User: The target is imidazole glycerol phosphate synthase subunit HisH, from Fusibacter.

Target sequence: MTIIIDYGVGNIFNVLNAFRKIDPDTKLSADPKAILTATHIILPGVGAFEDAMKALKTLGLDQTLIEAVDMKIPVLGICLGMQLLYEKSLENGTWQGLGLIPGTIDLFDKDAVSTIPHMGWNNLVHTAKSPFANIEGYAYFVHSYLAPLDPQYVYAYVDYEKSKVPAIVGRGNVYGMQFHPEKSSALGAKLIKQFYKLTQEAL

Starting binder: QERRDANGKVPLDGLSAESVRRFFFVYDMGDDLEAFLDQYPPEAAERLRDFYENPDEKVDFRSNQDFIDYLRQ

This is the structural model for those sequences.
């Protein structure tokens, strides 16, 4: 059973609909016990990093997600949810994240990028280690902050002006997508299916 | 850069990149979809609602214009 973490941010109905096309038993939950019984966990998010982390902590879901990863339950972070997987964000302050992927979320380098936010369709470029490398195309992005371009954890990036923007990241059973697969149509659907295929083969 | 009709609404042939951006903001944030759709005549509103409720998994978009062209079909 796939569980989408419902911690009170974003339009989780659209995320629910996208994942139900692959796992019809997909449910929303904020209950730690239910979440730890999942076969797959989806961490969605939009908006401010600080607010999202406060909401997770208030519900005890920060600890639940760390425990789920230790139990080898696959986790996929989407948009802000990908950024929450990192150690820290510099968005309007300095905020601790879930610490599941090493690195700091930071603003685009203004010497490299003149238009912030990065908004619109952009073409995925896979790294040599990408488990998604057979899936080509454009995804929809909307963000002002980005993960570090660390070759240990970056599976795919996009070129945006003079910046290479991490688009798909991973570490062990933890995955992240900076774009919105639920609204990236055919590409998004293929990427979601591949996430399930990869994690079924590992189990 | 949206074009509006005589009733002040944005028909399918008046959509712009701004229209797409505003729609995807509503899509992401979970704002009141029907209040947002009031600025579109019935044909345009129905196409946007259809995508919102069930995005087409068989189409690849490469740009805002591709999305607009899709809505106009």
């Amino acid at each position: 059973m796939t569980i989408i973490i419902d911690y009170g941010v974003g339009n989780i109905f659209n995320v629910l609909n996208a994942f139900r096309k692959i796992d019809p038993d997909t449910k929303l939950s904020a209950d730690p016990k239910a979440i730890l019984t999942a076969t797959h966990i989806i961490l969605p998010g939009v908006g401010a990093f600080e607010d999202a982390m406060k909401a997770l902590k208030t519900l005890g879901l920060d600890q639940t997600l760390i425990e789920a990863v230790d139990m080898k339950i696959p986790v996929l972070g989407i948009c802000l949810g990908m950024q929450l997987l990192y150690e820290k964000s510099l968005e309007n302050g300095t905020w601790q994240g879930l610490g599941l992927i090493p690195g700091t979320i930071d603003l685009f380098d203004k010497d490299a990028v003149s238009t912030i936010p990065h908004m619109g369709w952009n073409n995925l470029v896979h790294t040599a280690k990408s488990p998604f490398a057979n899936i080509e195309g454009y995804a929809y992005f909307v963000h002002s902050y980005l993960a570090p371009l660390d070759p240990q954890y970056v599976y795919a990036y996009v070129d945006y002006e003079k910046s290479k923007v991490p688009a798909i990241v991973g570490r062990g059973n933890v995955y992240g997508m900076q774009f919105h697969p639920e609204k990236s149509s055919a590409l998004g659907a293929k990427l979601i299916k591949q996430f399930y295929k990869l994690t079924q083969e590992a189990l | 850069q949206e074009r509006r009709d005589a009733n002040g609404k944005v028909p399918l042939d008046g959509l712009s990149a701004e229209s797409v951006r505003r729609f995807f903001f509503v899509y992401d944030m979970g704002d009141d979809l029907e209040a947002f759709l009031d600025q579109y005549p019935p044909e345009a509103a129905e196409r946007l609602r259809d995508f919102y409720e069930n995005p087409d998994e068989k189409v690849d978009f490469r740009s805002n214009q591709d999305f607009i062209d899709y809505l106009r079909q």

Every structure and binding outcome here comes from a computed prediction of the interface, not from measurement.

In the first trial, what do the binder mutations D28P, E57M and V59R do?

Reply: They bring a large predicted loss, so the starting binder remains the working design. Its D28 and E57 form salt bridges with target K183 and K21, while the backbones of D28 and V59 hydrogen-bond to target N11 and A186. The variant cannot be placed reliably, but losing both acids and putting proline in a helix are plausible causes.

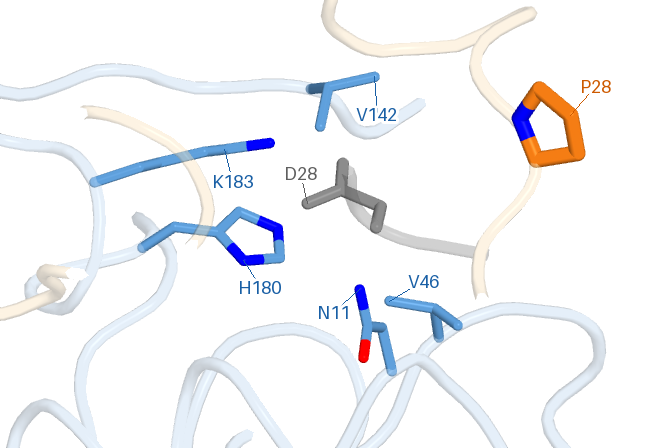
D28P is overlaid on the earlier pose near target N11 and K183, with the old side chain gray, the new one orange and target residues blue. Only one of the repeated predictions is pictured each time, with dashes for its possible hydrogen bonds; the text counts only contacts that most of the models share.

User: What about F51L with E57Q?

Reply: The modelled interaction gets much weaker. Binder F51 only grazes target K183 and S185, whereas E57 pairs with target K21. Neutral glutamine cannot keep that salt bridge, which may matter, though the variant's binding geometry is uncertain.

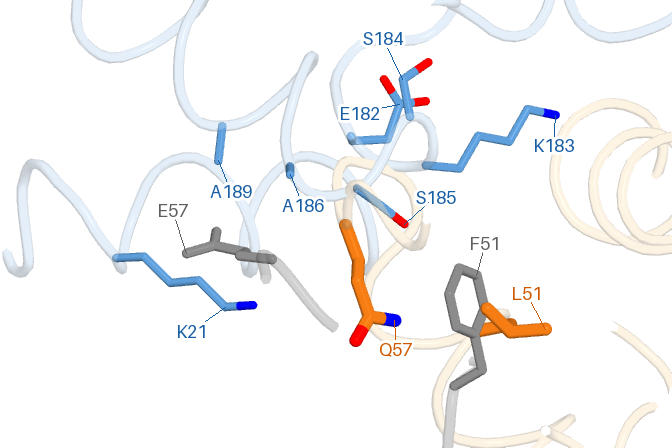
E57Q and F51L are overlaid on the earlier pose near target K21, K183 and S185.

User: How do F24W, K58L and N64F fare?

Reply: They are predicted to be very damaging. Binder F24 nestles against target W121, Y140 and K183, N64 hydrogen-bonds to that same tryptophan, and K58 skims target A186. No dependable pose emerges. A bulkier ring at 24 may crowd the site, and phenylalanine at 64 has no polar side-chain group.

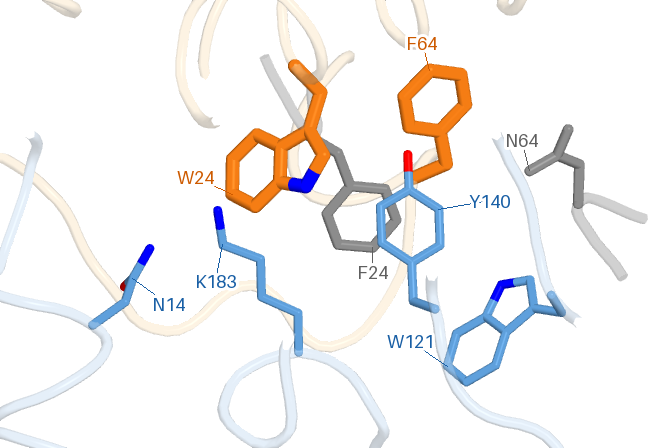
F24W and N64F appear with target W121, Y140 and K183.

User: And F24E, D28E and F61N?

Reply: These are predicted to destabilize the complex severely. Binder F24 and F61 both lean on target W121, so polar replacements probably strip away hydrophobic packing. E28 keeps the charge that pairs with target K183, but the model is too uncertain to show whether the bridge survives.

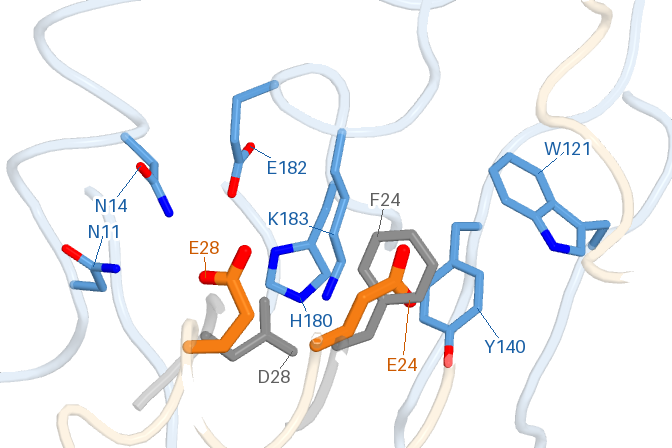
D28E and F24E are superimposed on the earlier pose beside target N11, W121 and K183.

User: What happens with P55F, F61P and S63D?

Reply: The result is a large predicted loss. Binder P55 and S63 hardly reach the target, while F61 rests on target W121 and S185. Removing that ring or relocating a proline could disturb the loop, though there is no trustworthy structure to confirm either.

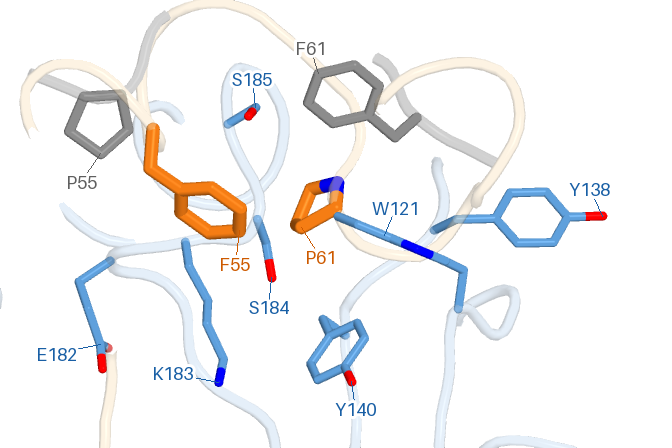
F61P and P55F are laid over the earlier pose near target W121, E182 and S185.

User: Suppose the mutations are E53H, F61L and S63F?

Reply: The modelled interaction again gets far weaker. Binder E53 and S63 only brush target N17 and W121, respectively. Leucine keeps position 61 hydrophobic but may not replace a flat ring against target W121; the new contacts are unresolved.

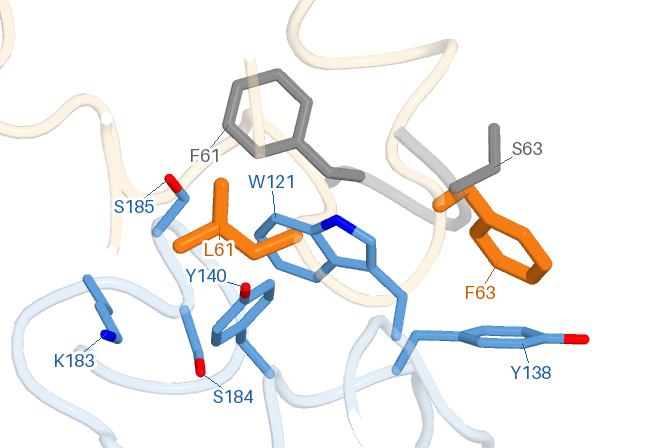
F61L and S63F are overlaid on the earlier pose beside target W121 and S185.

User: What do M29Q and S63L do?

Reply: The pair is predicted to be highly damaging. Binder M29 lies against target V46, a nonpolar contact that glutamine may serve poorly, while S63 is marginal to the interface. With no reliable placement, the contacts do little to explain so large an effect.

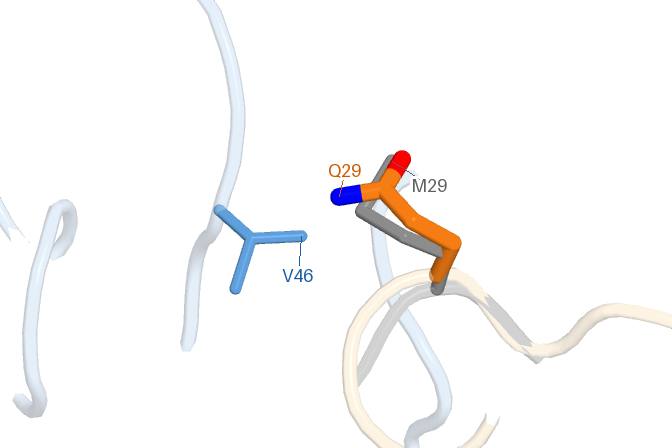
M29Q is superimposed on the earlier pose next to target V46.

User: How about F25E, Y27R and D28S?

Reply: They are predicted to destabilize the complex greatly. Binder Y27 touches target N14 and K183 and hydrogen-bonds with target N11 and E182, D28 supplies a salt bridge, and F25 has no lasting contact. The mutations probably disrupt this network, and no convincing arrangement replaces it.

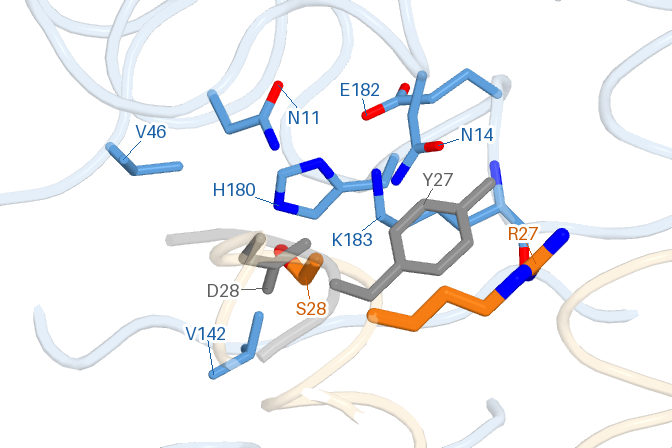
Y27R and D28S appear with target N11, N14, E182 and K183.

User: What comes of Y27V, D28Y and N64D?

Reply: They bring a large predicted gain, and this variant becomes the working design. Binder D28 gives up its links to target N11 and K183, along with its proximity to the like-charged target E182. In its place, Y28 fits against target Y140, F141, V142 and H180, hydrogen-bonding to the backbones of Y140 and H180. The smaller binder V27 keeps only the contact with target K183, and D64 preserves the hydrogen bond to target W121.

Elsewhere, binder F25 reaches target M119, and binder Y52 and P55 engage target K183 as F24 leaves it. Binder M29 loses target V46. Tyrosine's combination of a packing ring and a hydrogen-bonding hydroxyl is an attractive explanation, but none of the three mutations is tested alone.

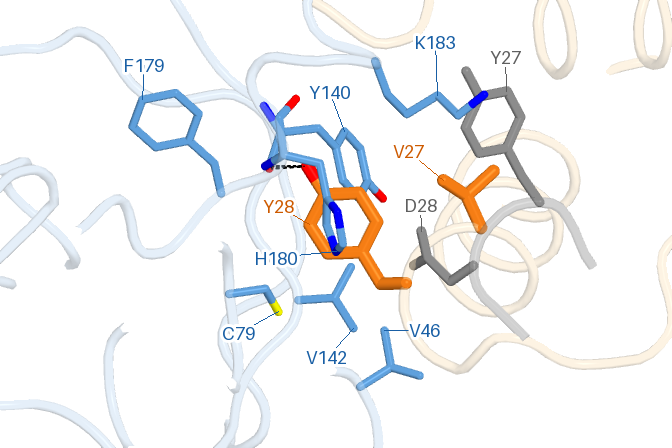
D28Y and Y27V appear with target Y140, V142, H180 and K183.

User: On that design, what do R21E, D31G and Y40L do?

Reply: The modelled interaction gets much weaker. Binder residue 21 touches target M119 as either arginine or glutamate, and positions 31 and 40 have no persistent target contact before or after. A backbone hydrogen bond from binder Y52 shifts from target K183 to N14. These modest changes do not clearly explain the loss.

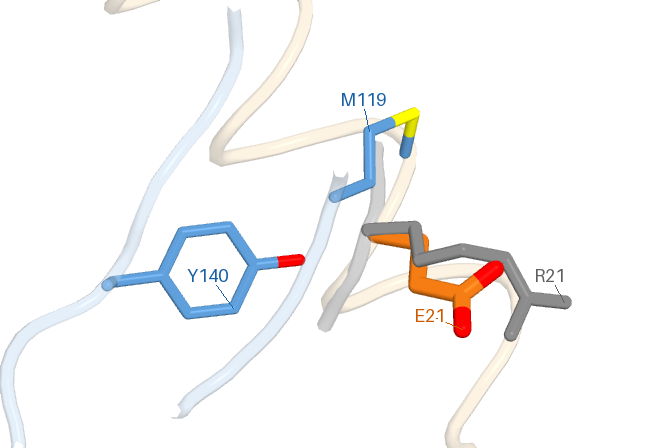
R21E appears beside target M119 and Y140.

User: And R21H, D56S and F61R?

Reply: That combination is predicted to be severely damaging. Binder R21 contacts target M119, and D56 bonds to target S185 through its backbone, which serine could in principle also do. Charged arginine may be a poor substitute for binder F61 against target W121, although the variant's position is unclear.

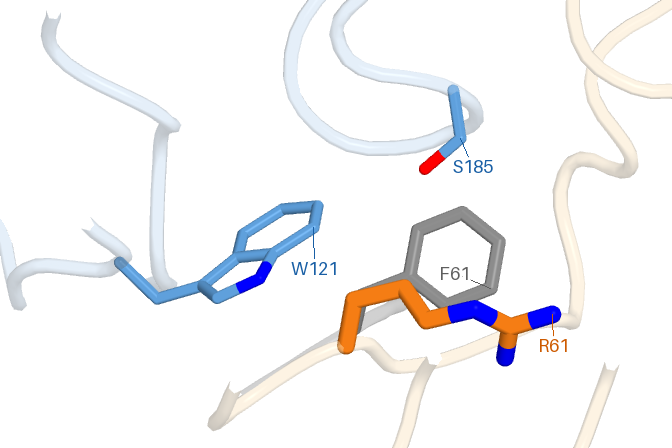
F61R is shown with target W121 and S185.

User: What is the outcome for F25T and S63M?

Reply: They are predicted to stabilize the complex, and both join the working design. Binder T25 only brushes target M119 and V142, giving up phenylalanine's firmer contact with M119. M63 grazes target W121 without the backbone hydrogen bond that S63 makes in the preceding design. Meanwhile, binder V27 gains packing against target H180, and binder Y52 against target K183. Since the mutated sites themselves lose contact, the benefit may come from their neighbours settling differently.

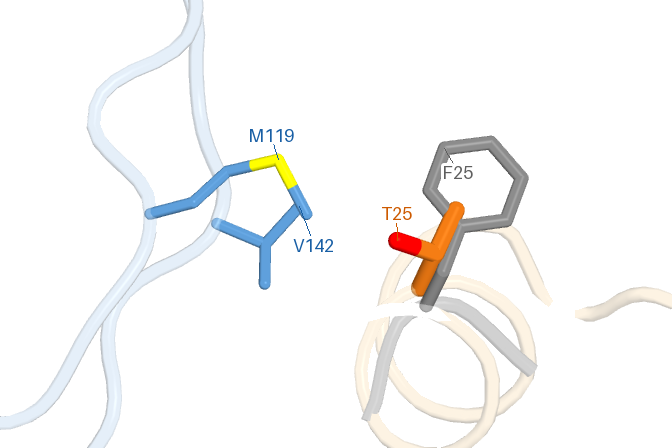
F25T is shown with target M119 and V142.

User: How do Y52N, K58R and R62N compare with that?

Reply: They give a large predicted loss. Binder Y52 lies against target N11, N14 and K183, but N52 holds no steady contact. Binder N62 loses arginine's packing against target Y138, R58 loses a faint touch on target A186, and V27 leaves target H180. The short asparagines probably cannot span the same gaps.

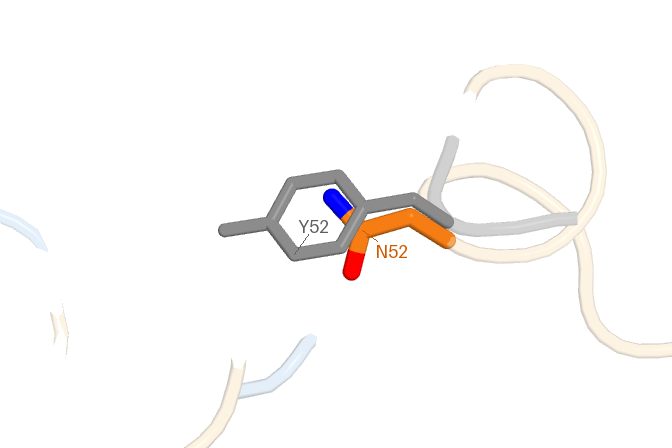
Y52N is shown with the old binder laid onto the new pose and no target residue close enough to draw.

User: What about V20F, E57L and R62V?

Reply: These are predicted to destabilize the complex sharply. Binder V20 and R62 rest against target Y140 and Y138, and E57 pairs with target K21. The variant has no settled pose, but crowding at 20, lost charge at 57 and shorter reach at 62 could each contribute.

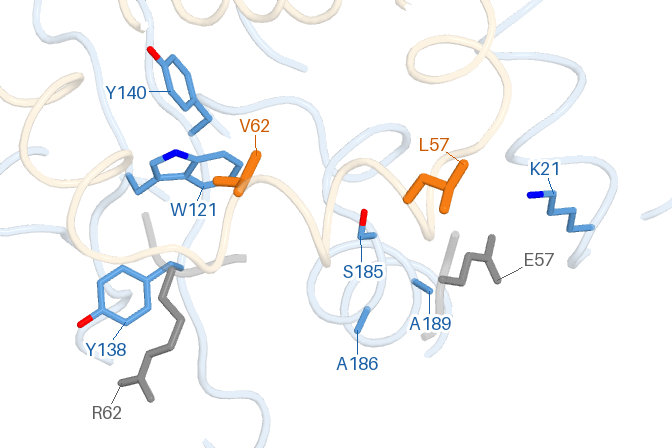
R62V and E57L are overlaid on the earlier pose near target K21, Y138 and A189.

User: What follows from D56E and F61Q?

Reply: The modelled interaction becomes far weaker. Binder D56 uses its backbone to bond with target S185, and glutamate retains its charge. That makes losing the F61 ring against target W121 the likelier cause, an inference without a dependable structure behind it.

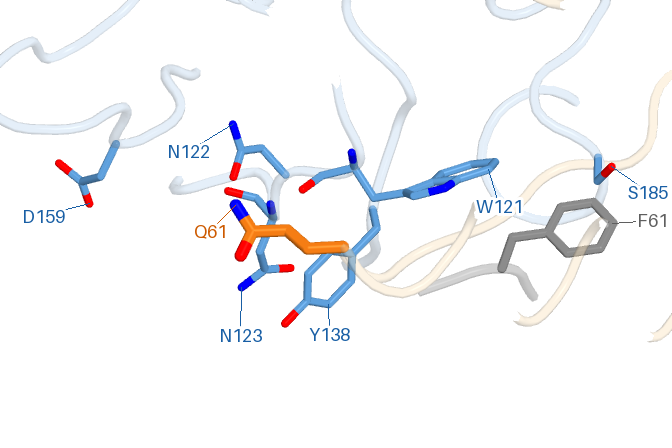
F61Q is laid over the earlier pose beside target W121, Y138 and S185.

User: And V59I with D64H?

Reply: This trial shows a large predicted loss. Binder V59 shares a backbone hydrogen bond with target A186, and D64 bonds to target W121. Larger side chains might upset either geometry, but the new contacts cannot be assigned.

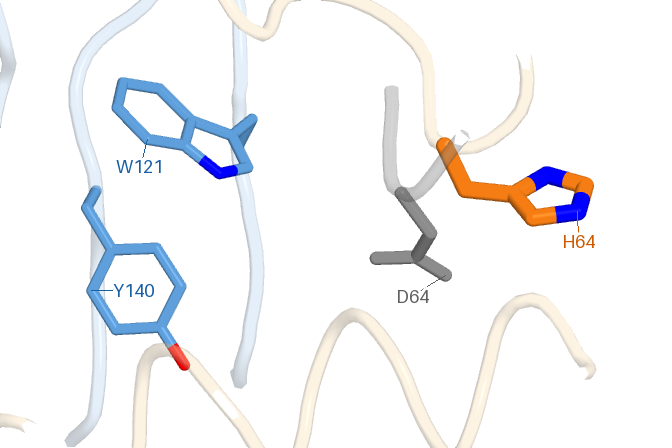
D64H appears with target W121 and Y140.

User: How do F24Y and E57Q fare?

Reply: They are predicted to be very damaging. Tyrosine adds a hydroxyl where binder F24 meets target W121 and Y140, and glutamine removes the charge facing target K21. Either small chemical change could be responsible, and the variant cannot be positioned with confidence.

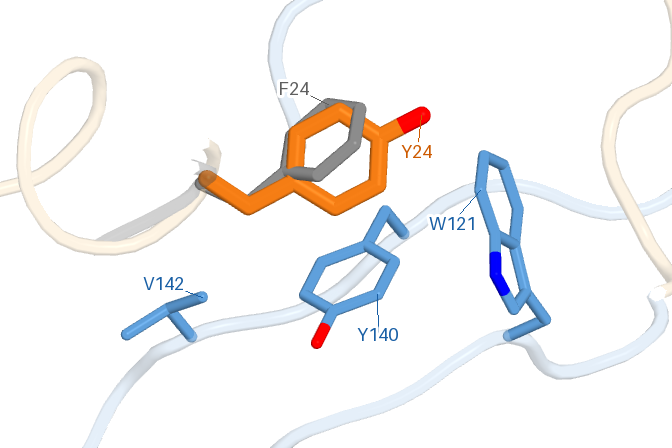
F24Y is superimposed on the earlier pose near target W121, Y140 and V142.

User: Which design is best overall, and what does this target want from a binder?

Reply: The best carries F25T, Y27V, D28Y, S63M and N64D, with a confidently modelled interface and a large predicted gain over the start.

Final binder: QERRDANGKVPLDGLSAESVRRFFTVVYMGDDLEAFLDQYPPEAAERLRDFYENPDEKVDFRMDQDFIDYLRQ

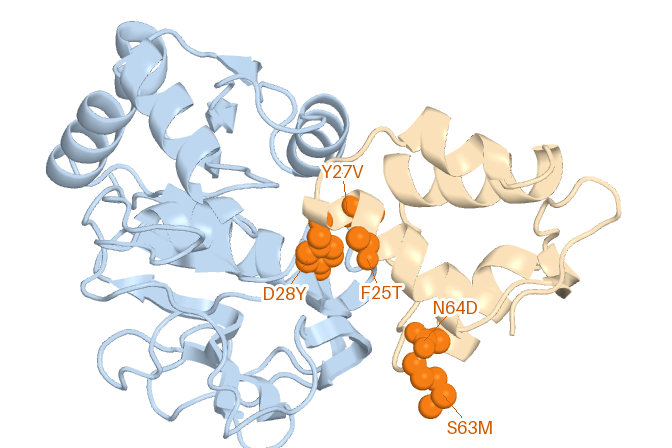
The whole final complex shows the target in pale blue, the binder in pale orange and side chains that differ from the start as orange spheres.

The predictions favor a first helix that presents nonpolar and aromatic side chains. Binder V20 and F24 cover target Y140, with F24 also meeting target W121, and a compact V27 sits against target H180 and K183. Binder Y28 reaches target C79, F141, V142, F179 and H180 while hydrogen-bonding to the target backbone.

Further along the binder, they favor tyrosine at 52 against target N11, N14 and K183, an acid at 57 for target K21, and a long side chain at 62 along target Y138. Target W121 is surrounded by binder F24, F61 and F67, with a small hydrogen-bonding residue at 64. The binder loop also offers backbone bonds from 56 and 59 to target S185 and A186, so its shape probably matters.

The predictions disfavor variants that replace binder F24 or F61, even conservatively, neutralize E57, shorten Y52 or R62, or put proline at 28 or a ring at 64. Because every trial combines mutations, these are patterns across variants, and the cost of each single change remains uncertain.